A cysteine in a loop just beyond a helix sat where both chains of the starting antibody Fv met its target, a DUF6894 domain-containing protein from Caulobacter. From there, the site ran along the helix and onto neighbouring strands.

Target sequence: MTTFHFDIDSDGAATTEQVDAADAPAAIRQALLLVSEILRDHALCDHTAISLRISVRSQDEQVVWQGSARGLQPVVEDNDVKDPGETRADRPGSNPL

Starting Fv: VH: QVQLVQSGAEVKKPGASVKVSCKGSGYTFQFYDIHWVRQAPGQRLEWIGEIDPSDGETKYNQKFKGRVTLTVDISASTAYMELSSLRSEDTAVYYCARSMYKSNPYRPFIIWGQGTLVTVSS VL: DVVMTQSPLSLPVTPGEPASISCRSSQSLLDSNGYTYLNWYLQKPGQSPQLLIYGASNRFSGVPDRFSGSGSGTDFTLKISRVEAEDVGVYYCMQSLQTPYTFGQGTKVEIK

Folding the sequences together gives this model.
């Protein structure tokens, strides 16, 4: 068992998790599981953009793996004026697109 | 399937202690805070405290500080709430709940255990 | 502690009628980043609470669109546009801005 660190930036909120794993491949599998869980929960509560970055660091501070997921709703291009899709700033997790 | 399963109902005498377990499955236990919430008969929900399984750090509602202890066993994917010096007023259903990952600012409790009835009577 | 106050505490409704539940906090739930830390839960008879609304106005997955939340600062409202029999239970608002997290008294919605 060795100690790894997951550095996570999810929509500007940075966190670090300390994870014990047998080796780097085992730590990377745990990071993939965490990413999948974050994305699943995001899909349950947020219907707009996501920006997720994760790095796996070994105990000696070497980054052994990185991943990211980014989604943005494209601006709708049509000829008619639509009701503004922009939501008010007082609704967190909501983006106009 | 993500779920939290709690231990069964308890009957205790005043002055005793109770320890309720909460086993998480279907997700990586150490990454999500576990919250404890109780509901006395006919009363509102009341937050007891939270524990971060990754480092064991706790926050307690001061109403219960000194009587409640939250712990985890990561290898068993299980959280525990122990309440000591029980009084009849502690008769309630005790829930565990999990929030979204800590980067979510709202901390909604999206997964709840089934509840554990603790009855304190002479 | 942030005190959460709900009204009404009891709300008998006829199926198909609208329902409206008020929740007030003793201090603003809006933070400097524009997030509003108010969540709504439903506890159906004999069940654990379930999340309905987070961040004052966002419906959780699987919650019917007849449920809507609104408000900012200290005043919040949960509306059910057409109450159905499955909507009976006790509705709670909860603030998650600061510990201890606190709930309102609950509003019992029942069919009359």
């Amino acid at each position: 068992m060795t100690t790894f660190h997951f550095d996570i930036d999810s929509d500007g909120a940075a966190t670090t998790e300390q994870v014990d794993a047998a080796d780097a491949p085992a730590a990377i599998r745990q990071a993939l599981l965490l990413v999948s869980e974050i994305l699943r929960d995001h899909a349950l509560c947020d219907h707009t953009a996501i920006s997720l970055r994760i790095s796996v660091r070994s105990q000696d501070e070497q980054v052994v793996w990185q991943g990211s997921a980014r989604g943005l709703q494209p601006v709708v291009e049509d000829n008619d004026v639509k009701d503004p899709g922009e939501t008010r700033a007082d609704r967190p997790g909501s983006n106009p697109l | 399937q993500v779920q939290l399963v709690q231990s069964g109902a308890e009957v205790k005498k005043p002055g005793a202690s109770v320890k309720v377990s909460c086993k998480g499955s279907g997700y990586t236990f150490q990454f999500y805070d576990i919250h404890w919430v109780r509901q006395a008969p006919g009363q509102r929900l009341e937050w007891i405290g939270e524990i971060d399984p990754s480092d064991g750090e706790t926050k307690y509602n001061q109403k219960f500080k000194g009587r409640v202890t939250l712990t985890v066993d990561i290898s068993a994917s299980t959280a525990y709430m122990e309440l000591s010096s029980l009084r009849s007023e502690d008769t309630a259903v005790y829930y565990c709940a999990r929030s979204m990952y800590k980067s979510n600012p709202y901390r909604p409790f999206i997964i709840w255990g089934q509840g554990t009835l603790v009855t304190v009577s002479s | 502690d942030v005190v959460m106050t709900q009204s009404p505490l009891s709300l008998p409704v006829t199926p198909g009628e609208p329902a409206s539940i008020s929740c007030r906090s003793s201090q603003s739930l809006l933070d400097s980043n524009g997030y509003t830390y108010l969540n709504w839960y439903l506890q159906k008879p004999g069940q654990s609470p379930q999340l309905l609304i987070y961040g004052a106005s966002n419906r959780f997955s699987g919650v019917p669109d007849r449920f809507s939340g609104s408000g900012s600062g200290t005043d919040f409202t949960l509306k059910i546009s057409r109450v159905e029999a499955e909507d009976v239970g006790v509705y709670y608002c909860m603030q998650s801005l600061q510990t201890p997290y606190t709930f309102g008294q609950g509003t019992k919605v029942e069919i009359k």

Every structure and outcome here was computed, with nothing measured at the bench. Antibody residues are labelled heavy or light and numbered sequentially along each chain; unlabelled residues belong to the target. Each step mutated the baseline, the best design up to that point.

## Step 1: heavy Y101T and heavy Y106V

Heavy Y101, in CDR-H3, lay against I8, E17, L34 and I38 and hydrogen-bonded to T15 and E17, while heavy Y106 only grazed G93. Replacing both was predicted to be strongly deleterious. No reliable pose emerged. The loss of the well-connected heavy Y101 ring was the likelier cause, though the mutations were not separated.

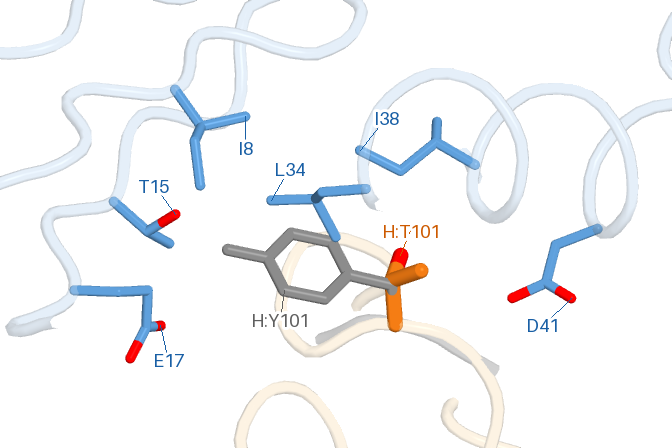
Heavy Y101T, with the old side chain gray, the new one orange, and target residues including I8, E17, L34 and I38 blue. Dashes in these pictures mark polar contacts in a single prediction; only those that persist from model to model count as bonds in the text.

## Step 2: heavy F31N

Asparagine replaced a CDR-H1 phenylalanine that nestled among F6, E17, V19 and L34. Predicted affinity was far lower. The antibody could not be placed with confidence, probably because a small polar amide was a poor partner for this largely hydrophobic patch.

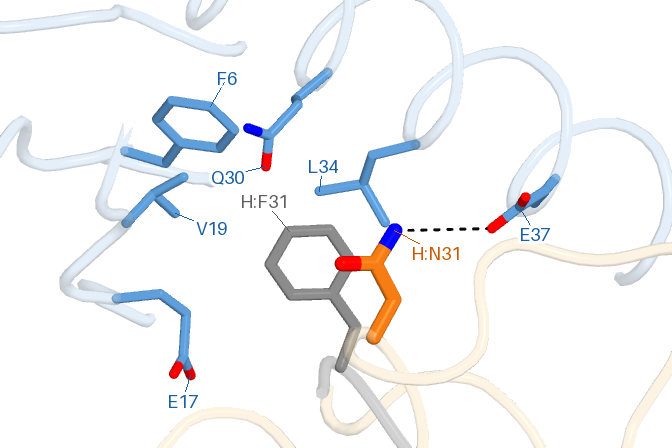
Heavy F31N beside F6, E17, V19 and L34.

## Step 3: light Y54W

Framework residue light Y54, which rested on C45 and hydrogen-bonded to its backbone, became tryptophan. The mutation was predicted to be neutral, and the baseline stayed. The larger ring touched C45 and H47 without the hydrogen bond, so extra packing may have offset that loss.

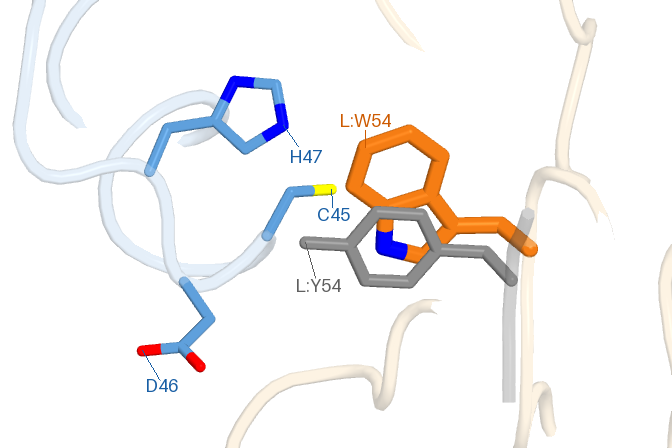
Light Y54W next to C45, D46 and H47.

## Step 4: heavy F31N and light G34K

The heavy F31 ring by F6, V19 and L34 again became asparagine, while light G34, a CDR-L1 residue skimming P92, became lysine. This variant was predicted to bind much more weakly. It had no dependable pose. Heavy F31N alone had done similar damage, and the lysine offered no apparent rescue.

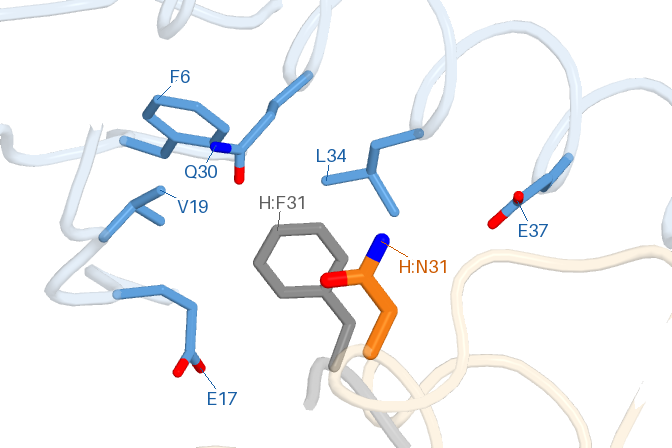
Heavy F31N among F6, E17, V19, Q30, L34 and E37.

## Step 5: heavy I110H

Histidine took the place of heavy I110, which just brushed D41 from the end of CDR-H3. Predicted affinity was about the same, so isoleucine remained. The histidine made only glancing contact with D41 and L44, suggesting a peripheral role. Elsewhere, new hydrogen bonds to target Q30 and D41 may have balanced heavy Y101's lost packing on I8.

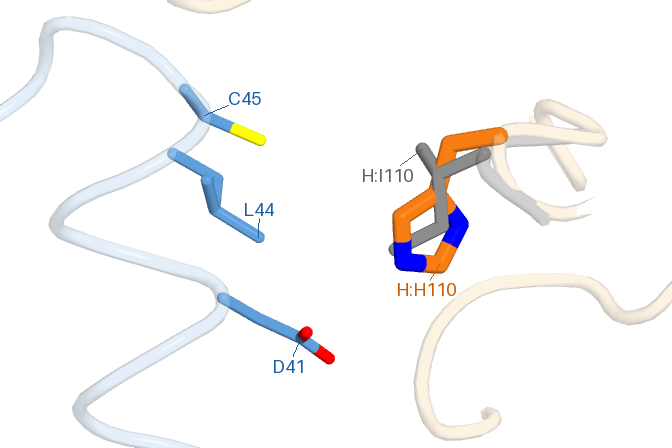
Heavy I110H near D41, L44 and C45.

## Step 6: heavy Y101S and light Y35N

Serine replaced the heavy tyrosine spanning the target's strands and helix, and asparagine replaced light Y35, which scarcely reached G93. The pair was predicted to be highly deleterious. The pose was uncertain, but serine, like threonine, was presumably too short to cover I8, L34 and I38. The light mutation's share was unknown.

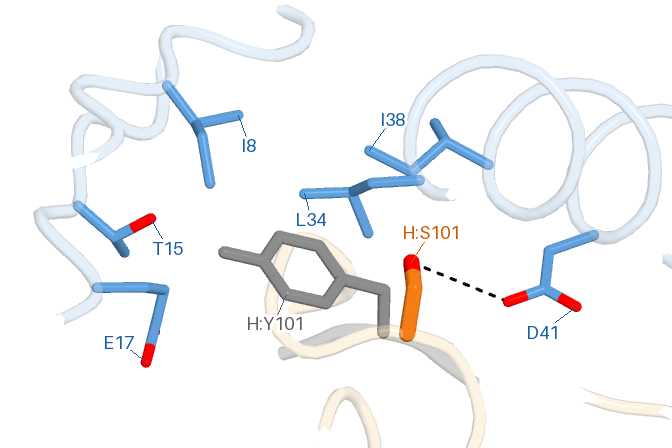
Heavy Y101S with I8, T15, E17, L34 and I38.

## Step 7: heavy Y101R

Heavy Y101, with its contacts to I8, T15, E17, L34 and I38, was now mutated alone. With arginine there, predicted affinity was much lower. No convincing pose was found. Although arginine could in principle pair with E17, its flexible, charged side chain probably could not replace a ring against the hydrophobic residues.

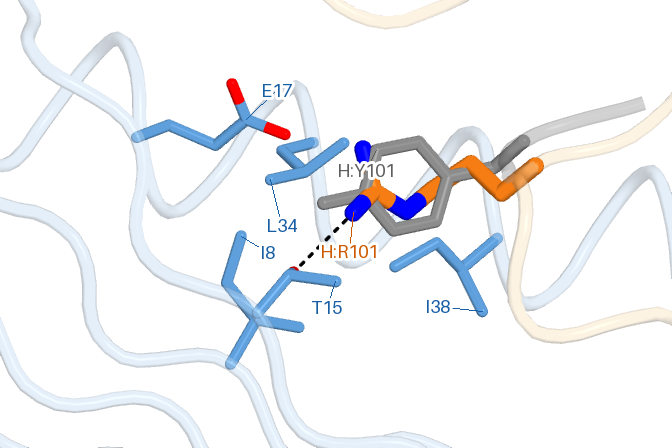
Heavy Y101R amid I8, T15, E17, L34 and I38.

## Step 8: heavy M100R and heavy Y106H

Heavy M100, lying against D41 and C45, became arginine, and heavy Y106, faintly touching G93, became histidine. The modelled interface deteriorated. Arginine kept C45 and hydrogen-bonded to H42 but no longer packed against D41, and histidine found no lasting partner. Heavy Y101 also lost its packing on E17. Disturbed packing may have outweighed the contacts gained, though neither mutation could be blamed alone.

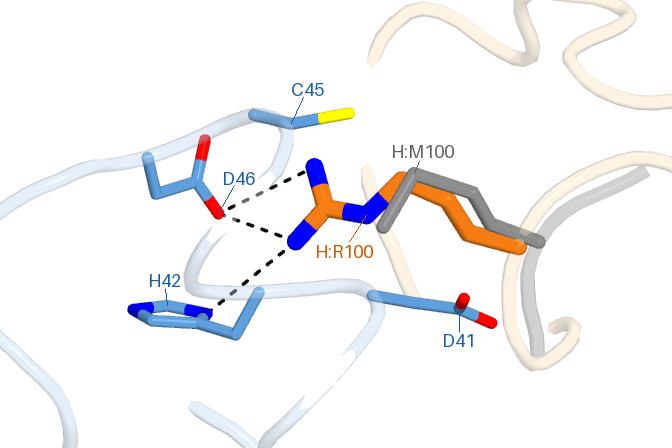
Heavy M100R alongside D41, H42, C45 and D46.

## Step 9: heavy Y32F

This mutation removed the hydroxyl from a CDR-H1 tyrosine that leaned on E37 and hydrogen-bonded to it. The variant was predicted to bind more tightly and became the baseline. Phenylalanine kept the E37 packing and added L34. Burying a hydroxyl costs its interactions with water, so nonpolar contact with the helix may have been the better bargain.

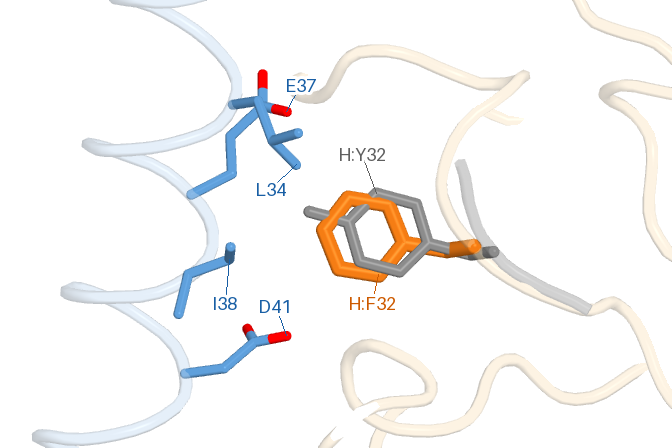
Heavy Y32F beside L34, E37, I38 and D41.

## Step 10: heavy F31L

Leucine, also hydrophobic, replaced the ring contacting F6, E17, V19 and L34. The modelled interface deteriorated sharply. Leucine touched the same residues, but heavy T28 traded its hydrogen bonds to E37 for contacts with target Q30, and heavy R98 lost its salt bridge to D41. The broad ring may have both filled the patch and kept its neighbours aligned.

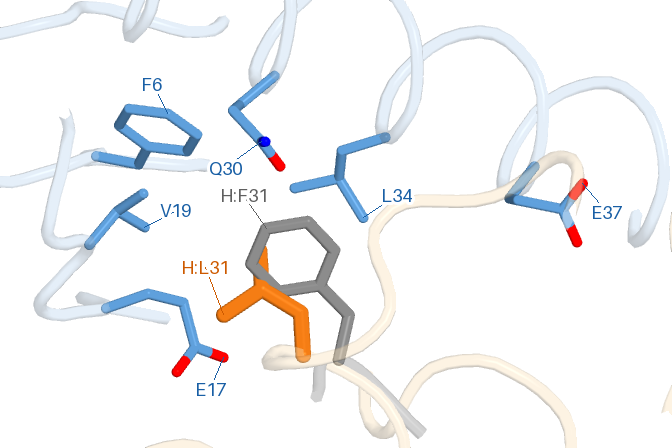
Heavy F31L with F6, E17, V19, L34 and E37.

## Step 11: heavy N104Y

Heavy N104, in CDR-H3, had no consistent contact with the target. Changing it to tyrosine was predicted to be beneficial, and the mutation was carried forward. The ring reached H42, C45 and P92 as the pose shifted. That added surface apparently outweighed a lost hydrogen bond between heavy S103 and S10, and the approach of heavy R98 to the similarly positive R40.

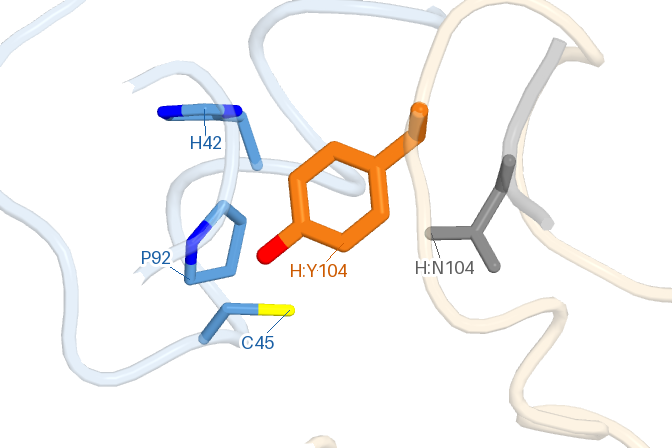
Heavy N104Y near H42, C45 and P92.

## Step 12: heavy Y101F and light Y35N

Heavy Y101, hydrogen-bonded to T15 and E17, lost its hydroxyl, while light Y35, by now resting on P92, became asparagine. Predicted affinity was lower. Phenylalanine preserved the packing without the hydrogen bonds, asparagine lost touch with P92, and heavy F31 came off E17. Any of these losses could have contributed, so the hydroxyl's own value remained unresolved.

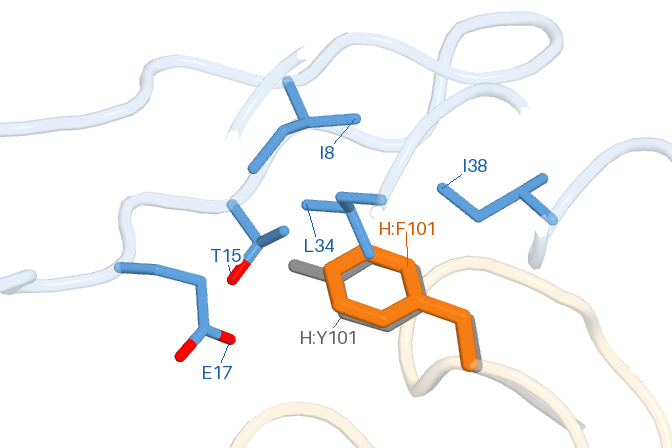
Heavy Y101F among I8, T15, E17, L34 and I38.

## Step 13: heavy Y104P

Proline replaced the tyrosine lying against H42, C45 and P92. The resulting Fv was predicted to bind far more weakly. Proline made no sustained contact, and the hydrogen bond between heavy Q30 and target Q30 disappeared. Losing the ring probably mattered, and proline's restricted backbone may also have strained the loop.

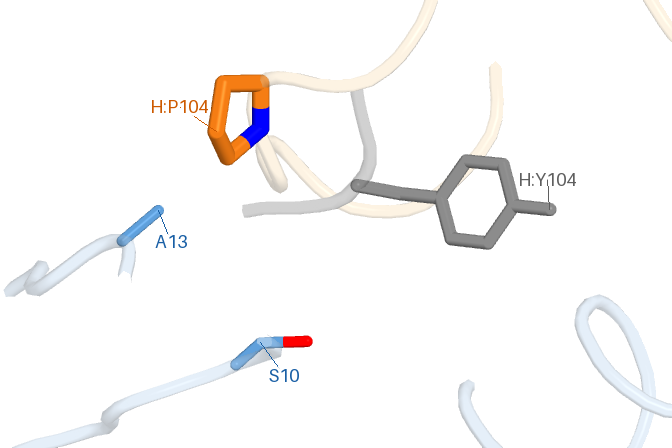
Heavy Y104P with S10 and A13, the old binder overlaid on the new pose.

## Step 14: heavy S103A

Heavy S103, in faint contact with S10, A13 and T15, was trimmed to alanine. The modelled interface was essentially unchanged, and the baseline kept serine. Alanine skimmed the same strand residues, suggesting that the hydroxyl had been contributing little.

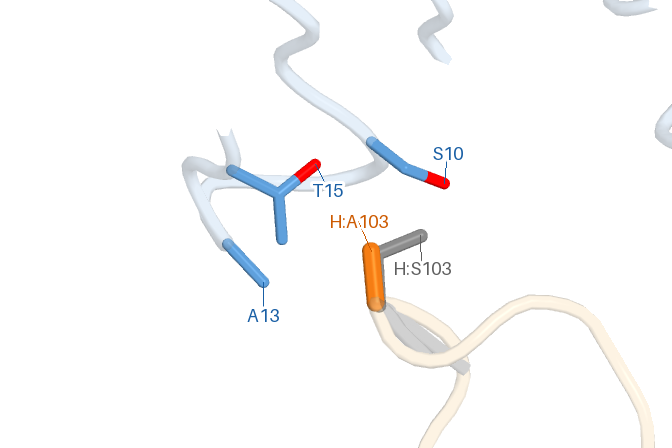
Heavy S103A next to S10, A13 and T15.

## Step 15: heavy S103T and heavy P108F

The same serine, grazing S10, A13 and T15, became threonine, while heavy P108, without a steady partner, became phenylalanine. Predicted affinity was higher, and both entered the baseline. In a shifted pose, threonine settled against those strand residues and phenylalanine met C45, while heavy Y101 exchanged its T15 hydrogen bond for packing. Fuller surface contact was the likely reason, though neither mutation was tested alone.

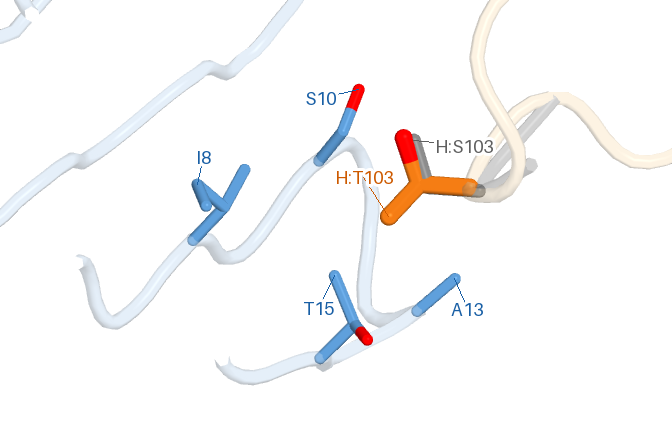
Heavy S103T beside I8, S10, A13 and T15.

## Step 16: heavy G26N

Asparagine replaced a CDR-H1 glycine whose backbone hydrogen-bonded to R40. This was predicted to be neutral and was not kept. The new residue had no stable target contact, which suggested that this peripheral bond was worth little.

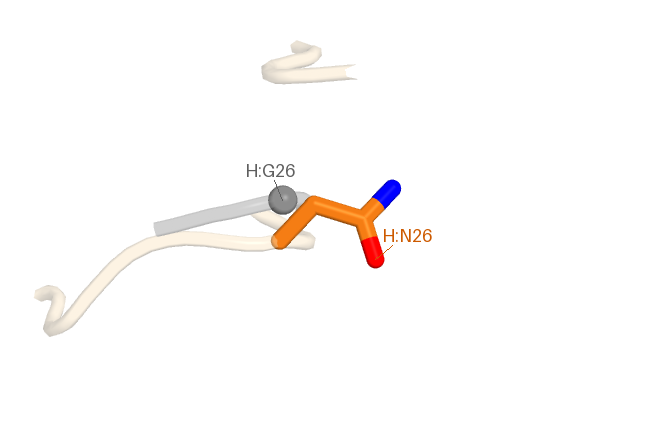
Heavy G26N, with no target residue close enough to draw.

## What the predictions favored

The best design came from step 15 and carried heavy Y32F, S103T, N104Y and P108F. It had a confidently modelled interface and was predicted to bind far more tightly than the starting Fv.

Final Fv: VH: QVQLVQSGAEVKKPGASVKVSCKGSGYTFQFFDIHWVRQAPGQRLEWIGEIDPSDGETKYNQKFKGRVTLTVDISASTAYMELSSLRSEDTAVYYCARSMYKTYPYRFFIIWGQGTLVTVSS VL: DVVMTQSPLSLPVTPGEPASISCRSSQSLLDSNGYTYLNWYLQKPGQSPQLLIYGASNRFSGVPDRFSGSGSGTDFTLKISRVEAEDVGVYYCMQSLQTPYTFGQGTKVEIK

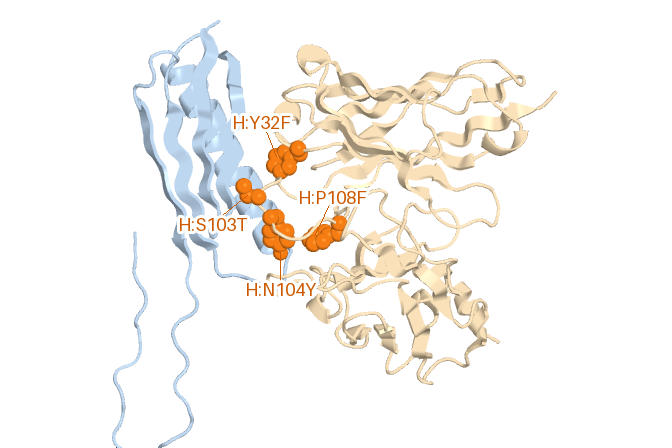
The whole final complex, with the target pale blue, the binder pale orange and side chains that differ from the start as orange spheres.

The predictions favored aromatic rings where the target's strands met its helix: phenylalanine at heavy 31 over F6, V19 and L34, and tyrosine at heavy 101 over I8, L34 and I38, hydrogen-bonded to E17. They also preferred phenylalanine at heavy 32, tyrosine at heavy 104 against H42, and, as a pair, threonine at heavy 103 and phenylalanine at heavy 108.

Around that core, heavy K102 and heavy R98 formed salt bridges with E17 and D41, heavy T28 hydrogen-bonded to E37, and light F60 and light S61 held L44, although none of these was varied. Heavy M100 and light Y54 helped cover C45.

Single changes at heavy 26, heavy 110 and light 54 made little predicted difference. The choices to avoid were arginine at heavy 101, probably small polar residues there too, proline at heavy 104, and giving up the ring at heavy 31, even for a hydrophobic leucine.